A helical minibinder against a Staphylococcus GNAT family acetyltransferase

A tyrosine at the end of a surface helix was the most distinctive residue of this site on a Staphylococcus GNAT family acetyltransferase. The helix leading up to it mixed greasy and charged side chains, and a polar loop lay nearby. Nothing was measured in the lab: all structures and outcomes were computed.

Target sequence: MKVITIEDEIWLNEIAKIHEYLISENESNYQVTTTSISLRYEMLKARLKYSQDAIFVSEQNTTLEGFIWAHYEPQMSVVQIEVLYVKPEYRKQSIATHLKNTIEEWAISIGATVIESTVNIDNHSMIQLNNHLGYHTTHLKMTKNLKGKNE

Starting binder, 81 residues: MVSESAVRDVSNLVDELIFWAEEAEKSPDFDREFARELLGRLLELLEAFMEENPDSGEASEEMQAEYDRVQDLLNRFSRSR

The tyrosine was the target's Tyr50, and the binder met its helix with two helices of its own. Each trial was made from, and compared with, the best design so far, called the working design.

Trial 1 was L13Q, in the binder's first helix, where Leu13 had rested against the target's Leu39 and Arg40. In summary, L13Q was a predicted improvement, and it was kept. Gln13 still touched Leu39 and now lay against the target's Ser36, hydrogen bonding to its backbone, although the binder's Glu16 lost a salt bridge to the target's Arg47. Glutamine probably suited this partly polar spot because it offered both a short hydrocarbon stem and an amide tip.

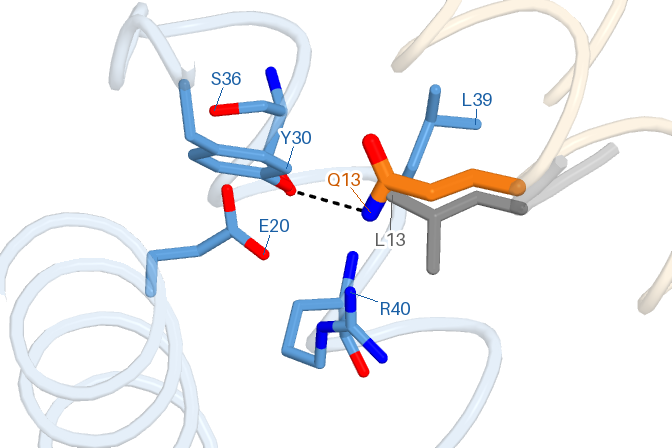
L13Q near the target's Ser36, Leu39 and Arg40, with the old side chain gray, the new one orange and target residues blue. These views use one predicted model apiece and draw its polar contacts as dashes; the text goes by what most predictions agree on, which may be fewer bonds.

Trial 2 was A35R, in the second helix, where the backbone of Ala35 had hydrogen bonded to the target's Tyr50. Where A35R was made, predicted affinity slipped, so it was dropped. Arg35 kept the backbone bond but added no contact of its own, and the binder's Phe30 came away from Tyr50. A long, charged side chain may have disturbed the fit around the ring.

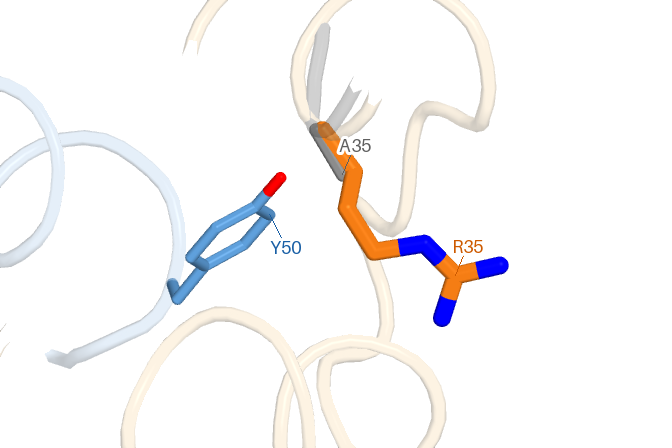
A35R beside the target's Tyr50.

Trial 3 was S5P, near the start of the first helix, where Ser5 had hydrogen bonded to the backbone of the target's Asn29. Put simply, S5P was predicted to make the binder stick more tightly, and it joined the working design. Pro5 lay against the target's Asn29 and Tyr30, while the binder's Ser3 took over the backbone bond. The binder's Asp9 gained a salt bridge to the target's Arg40, though it also neared the like-charged Glu20. Proline is well tolerated in a helix's first turn and may have steadied this end.

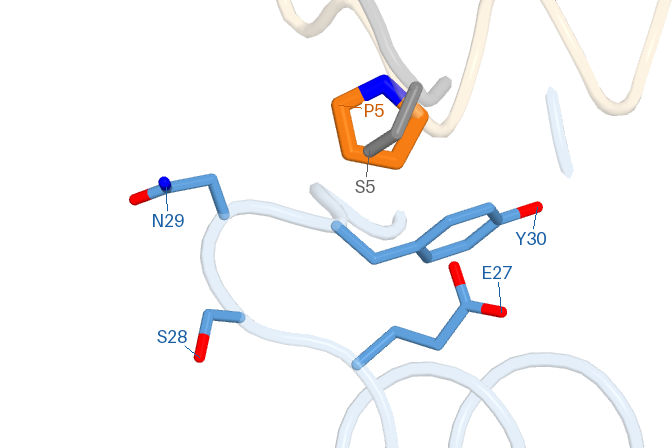
S5P by the target's Glu27, Ser28, Asn29 and Tyr30, with the old binder laid onto the new pose.

Trial 4 was V10Y, in the first helix, where Val10 had touched the target's Leu39. Per the model, V10Y probably lowered affinity a great deal, and it was set aside. Tyr10 reached the target's Thr35 as well as Leu39, but the binder moved on the surface, losing the bond from its Ser3 to Asn29 and the salt bridge from its Asp9 to Arg40. With these neighbors, the large ring apparently fitted only at the expense of other contacts.

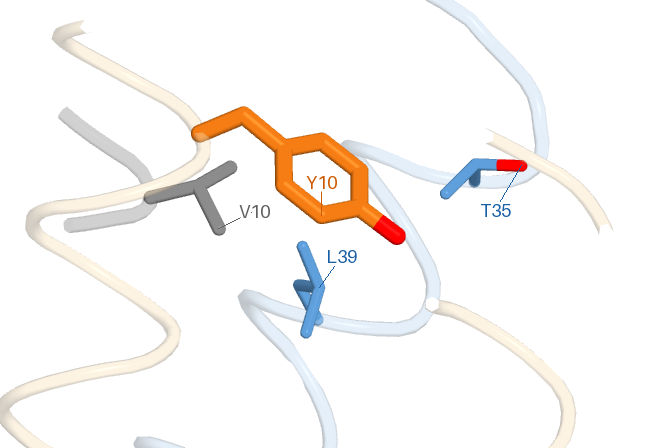
V10Y with the target's Thr35 and Leu39.

Trial 5 was A6T, also in the first helix, where Ala6 had sat against the target's Tyr30. In summary, A6T was a predicted setback, and the working design stood. Thr6 hydrogen bonded to the target's Gln31, but the binder's Ser3 and Pro5 both let go of Asn29. In this setting, the new bond seemed not to repay the lost ones.

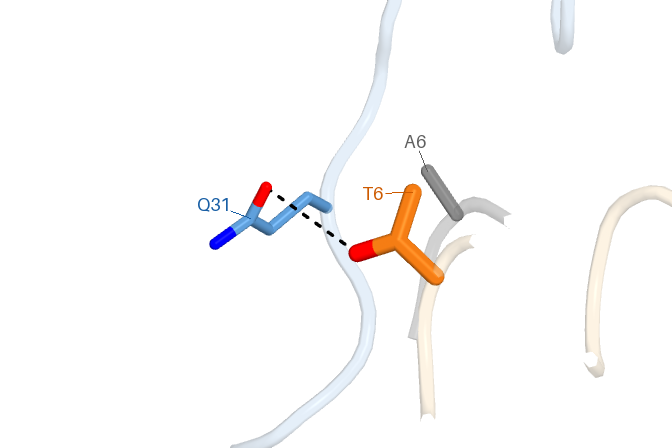
A6T next to the target's Gln31, with the old binder laid onto the new pose.

Trial 6 was F34R, in the second helix, where Phe34 had nestled among the target's Ile6, Lys49 and Tyr50. Where F34R was made, predicted affinity fell steeply, and it was discarded. The model could no longer place the binder reliably, leaving no contacts to read. The likely cause was the loss of an aromatic ring that fitted this largely nonpolar hollow, perhaps worsened by a positive charge beside Lys49.

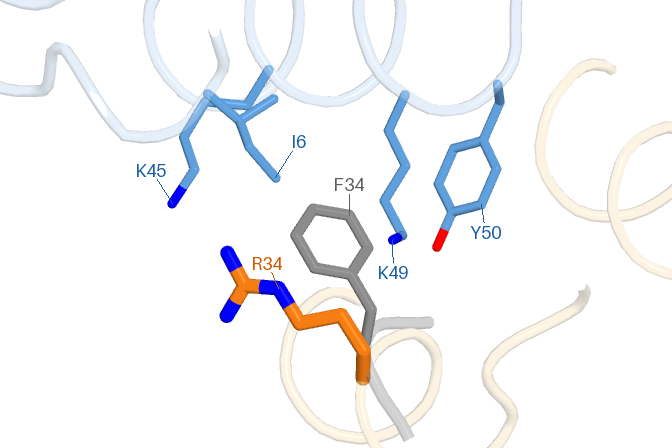
F34R among the target's Ile6, Lys45, Lys49 and Tyr50.

Trial 7 was E4A, at the start of the first helix, where Glu4 had made no lasting contact with the target. Put simply, E4A was expected to make the binder stick less tightly, so Glu4 stayed. Ala4 made no lasting contact either, but the binder's Pro5 left the target's Asn29 and its Leu17 left Ala46. The contacts did not explain why a change here should spread so far.

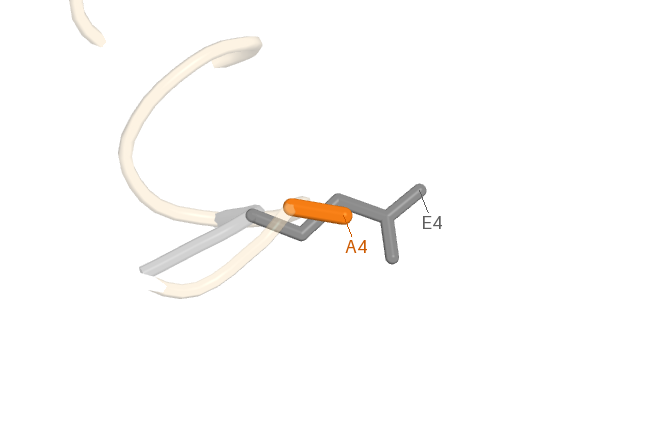
E4A, with no target residue close enough to be drawn.

Trial 8 combined P5A, L42F and F49A. Pro5 had touched the target's Asn29 and Tyr30, while in the second helix Leu42 had touched Met43 and Phe49 had touched Thr35. Per the model, the set probably left affinity about the same, and it was not adopted. Both alanines only grazed their old partners, whereas Phe42 spanned the target's Leu39 and Met43. Gains and losses may have cancelled, but the separate effects were unknown.

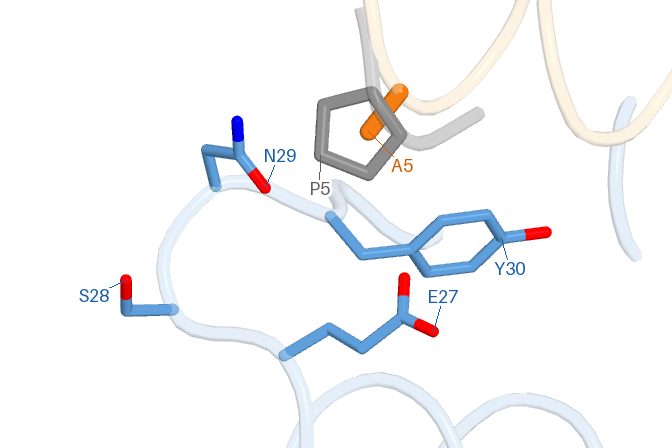
P5A by the target's Glu27, Ser28, Asn29 and Tyr30.

Trial 9 was L38I, in the second helix, where Leu38 had lain across the target's Glu42 and Ala46. In summary, L38I was a large predicted setback, and leucine was retained. Ile38 touched only Ala46, and the binder settled differently, giving up its bond to Asn29 and its salt bridge to Arg40. Isoleucine is as greasy as leucine but branches closer to the backbone, so shape was the likely problem.

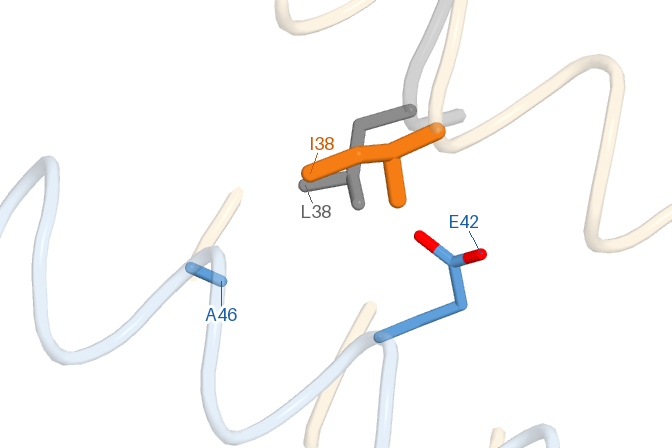
L38I against the target's Glu42 and Ala46.

Trial 10 combined P5F, A6G and L38F. Pro5 had met the target's Asn29 and Tyr30, Ala6 had met Tyr30, and Leu38 had met Glu42 and Ala46. Where these substitutions were made, predicted affinity slipped, and none was kept. Phe5 held only Asn29, Gly6 just brushed Gln31, and Phe38 held only Glu42. The thinner packing, or glycine's tendency to loosen a helix, could have contributed, but no one substitution could be blamed.

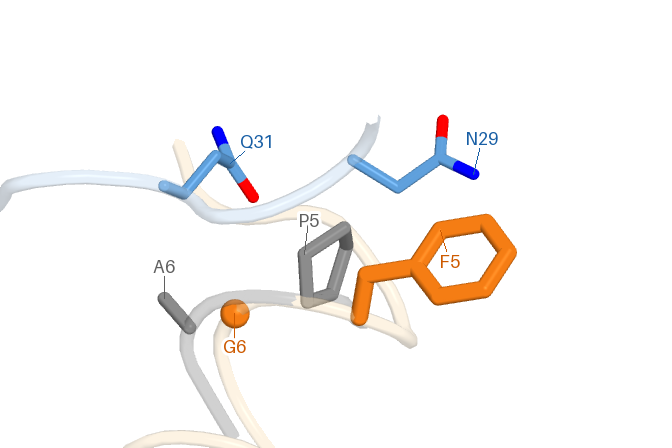
P5F and A6G near the target's Asn29 and Gln31, with the old binder laid onto the new pose.

Trial 11 was E4R, again replacing the glutamate that had stayed clear of the target. Put simply, E4R was predicted to make the binder stick less tightly, and it was dropped. Arg4 found no partner, and the hydrogen bonds from the binder's Ser3 to Asn29 and its Ala35 to Tyr50 disappeared. Acidic residues tend to stabilize the start of a helix, which might account for both results at position 4, though the contacts could not show this.

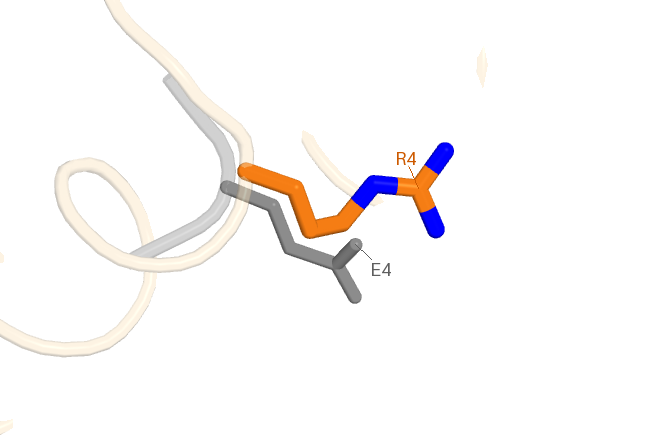
E4R, with the old binder laid onto the new pose and no target residue near enough to be drawn.

Trial 12 combined A6T, D9N and L17I, all in the first helix. Ala6 and Asp9 had touched the target's Tyr30, with Asp9 also paired with Arg40 and close to Glu20, and Leu17 had rested on Met43 and Ala46. Per the model, the set probably boosted affinity, and all three were carried forward. Thr6 bonded to the target's Gln31, Asn9 kept Tyr30 while shedding both the salt bridge and the like-charge approach, and Ile17 lay across Leu39, Glu42 and Met43. Since A6T alone had fared worse, the gain presumably needed one or both companions, perhaps through relief of the repulsion from Glu20 or a better fit at position 17.

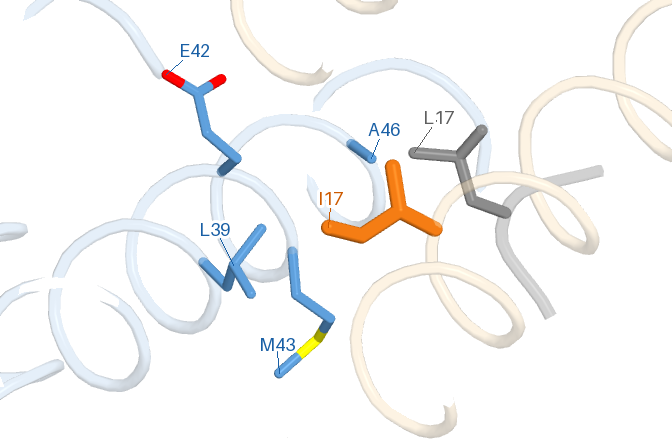
L17I among the target's Leu39, Glu42, Met43 and Ala46.

Trial 13 combined N9F, W20S and D31G. Asn9 had touched the target's Tyr30, and Trp20, in the first helix, had covered Arg47, Ser51 and His71. Asp31, in the loop between the helices, had a salt bridge to the target's Lys49 and a backbone hydrogen bond to Tyr50. In summary, the set was a large predicted setback, and it was discarded. No dependable bound arrangement emerged. Removing a broad ring and a charge pair together was a plausible cause, but N9F could not be ruled out.

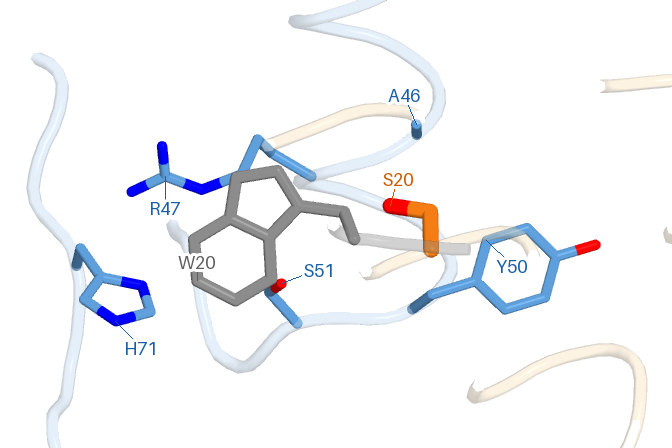
W20S near the target's Ala46, Arg47, Tyr50, Ser51 and His71.

Trial 14 was F34L, where Phe34 had fitted among the target's Ile6, Lys45, Lys49 and Tyr50. Where F34L was made, predicted affinity dropped sharply, so Phe34 stayed. As with arginine, the model found no convincing placement for the binder. Leucine is nonpolar and uncharged, so the two results together suggested that the hollow needed the size and flat face of the ring.

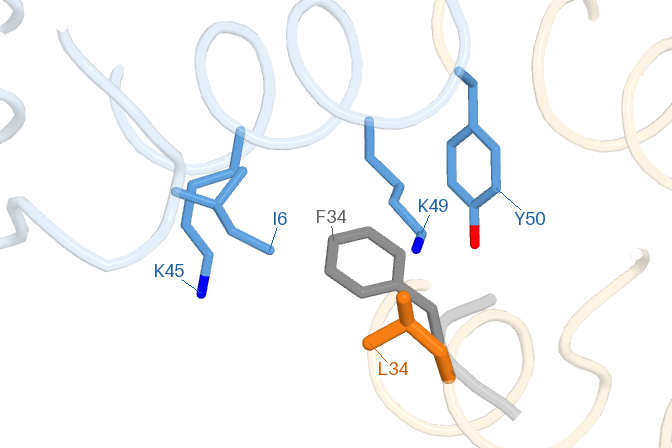
F34L among the target's Ile6, Lys45, Lys49 and Tyr50.

Trial 15 was V2M, in the binder's N-terminal tail, where Val2 had no regular partner on the target. Put simply, V2M was expected to leave the binder sticking much as before, and it was not taken up. Met2 also stayed free, and only the contact between the binder's Val10 and the target's Thr35 was lost. This position probably lay outside the interface.

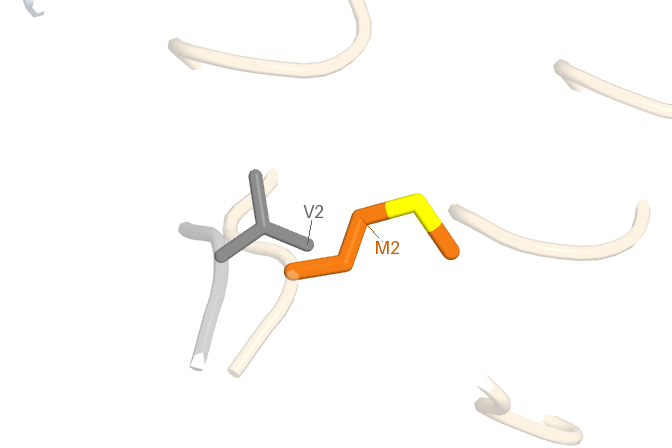
V2M, with no target residue close enough to be drawn.

Trial 16 combined V10Y, E16D and E25S, all in the first helix. Val10 had touched the target's Thr35 and Leu39, Glu16 had touched Met43 and paired with Arg47, and Glu25 had made no lasting contact. Per the model, the set probably boosted affinity, and it became the working design. Tyr10 lay across the target's Thr35, Ser36 and Leu39 and hydrogen bonded to the backbone of Ser36, a bond that the binder's Gln13 gave up. Asp16 kept the salt bridge, Ser25 stayed free, and the binder's Met1 and Ser3 bonded to the target's Gln31 and Asn29, respectively. Given trial 4, tyrosine's fit presumably depended on the substitutions from trial 12, on its two companions, or on both.

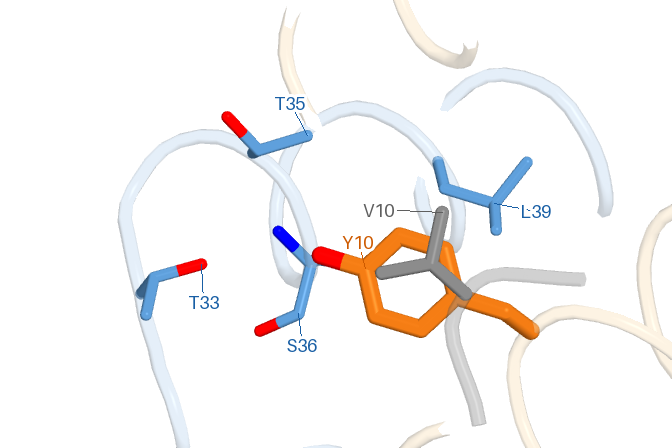
V10Y with the target's Thr33, Thr35, Ser36 and Leu39.

That design was the best overall, carrying S5P, A6T, D9N, V10Y, L13Q, E16D, L17I and E25S. It was predicted to bind far better than the start, with a confidently modelled interface.

Final binder: MVSEPTVRNYSNQVDDIIFWAEEASKSPDFDREFARELLGRLLELLEAFMEENPDSGEASEEMQAEYDRVQDLLNRFSRSR

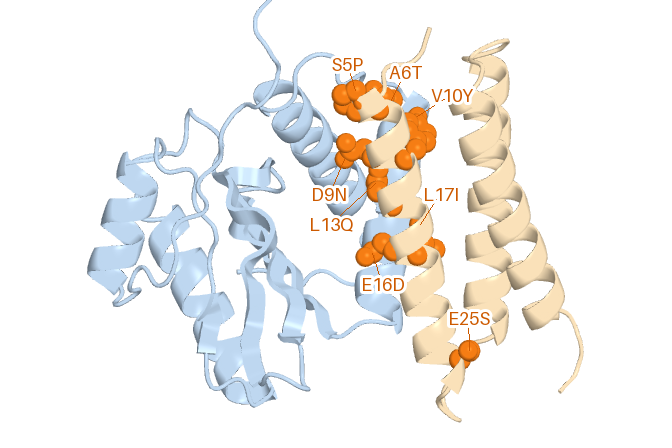
The final complex, with the target pale blue, the binder pale orange and side chains that differ from the start as orange spheres.

Around the target's Tyr50, the predictions favored an aromatic ring at binder position 34, leucine at 38 against Glu42 and Ala46, and a small residue at 35. Trp20 over the target's Ser51 and His71 and Asp31 beside Lys49 also looked worth keeping, although they were only changed together. Toward the other end of the site, the predictions favored glutamine at 13, able to pack and hydrogen bond near the target's Leu39 and Arg40, and proline at 5 against the polar loop. Thr6, Asn9, Tyr10, Ile17 and Asp16, the acidic partner for the target's Arg47, were favored only as parts of combinations.

The predictions argued against leucine or arginine at binder position 34, isoleucine at 38, arginine at 35, and trading Glu4 for alanine or arginine. Threonine at 6 and tyrosine at 10 were each disfavored when introduced alone, so both were best judged together with the rest of their helix.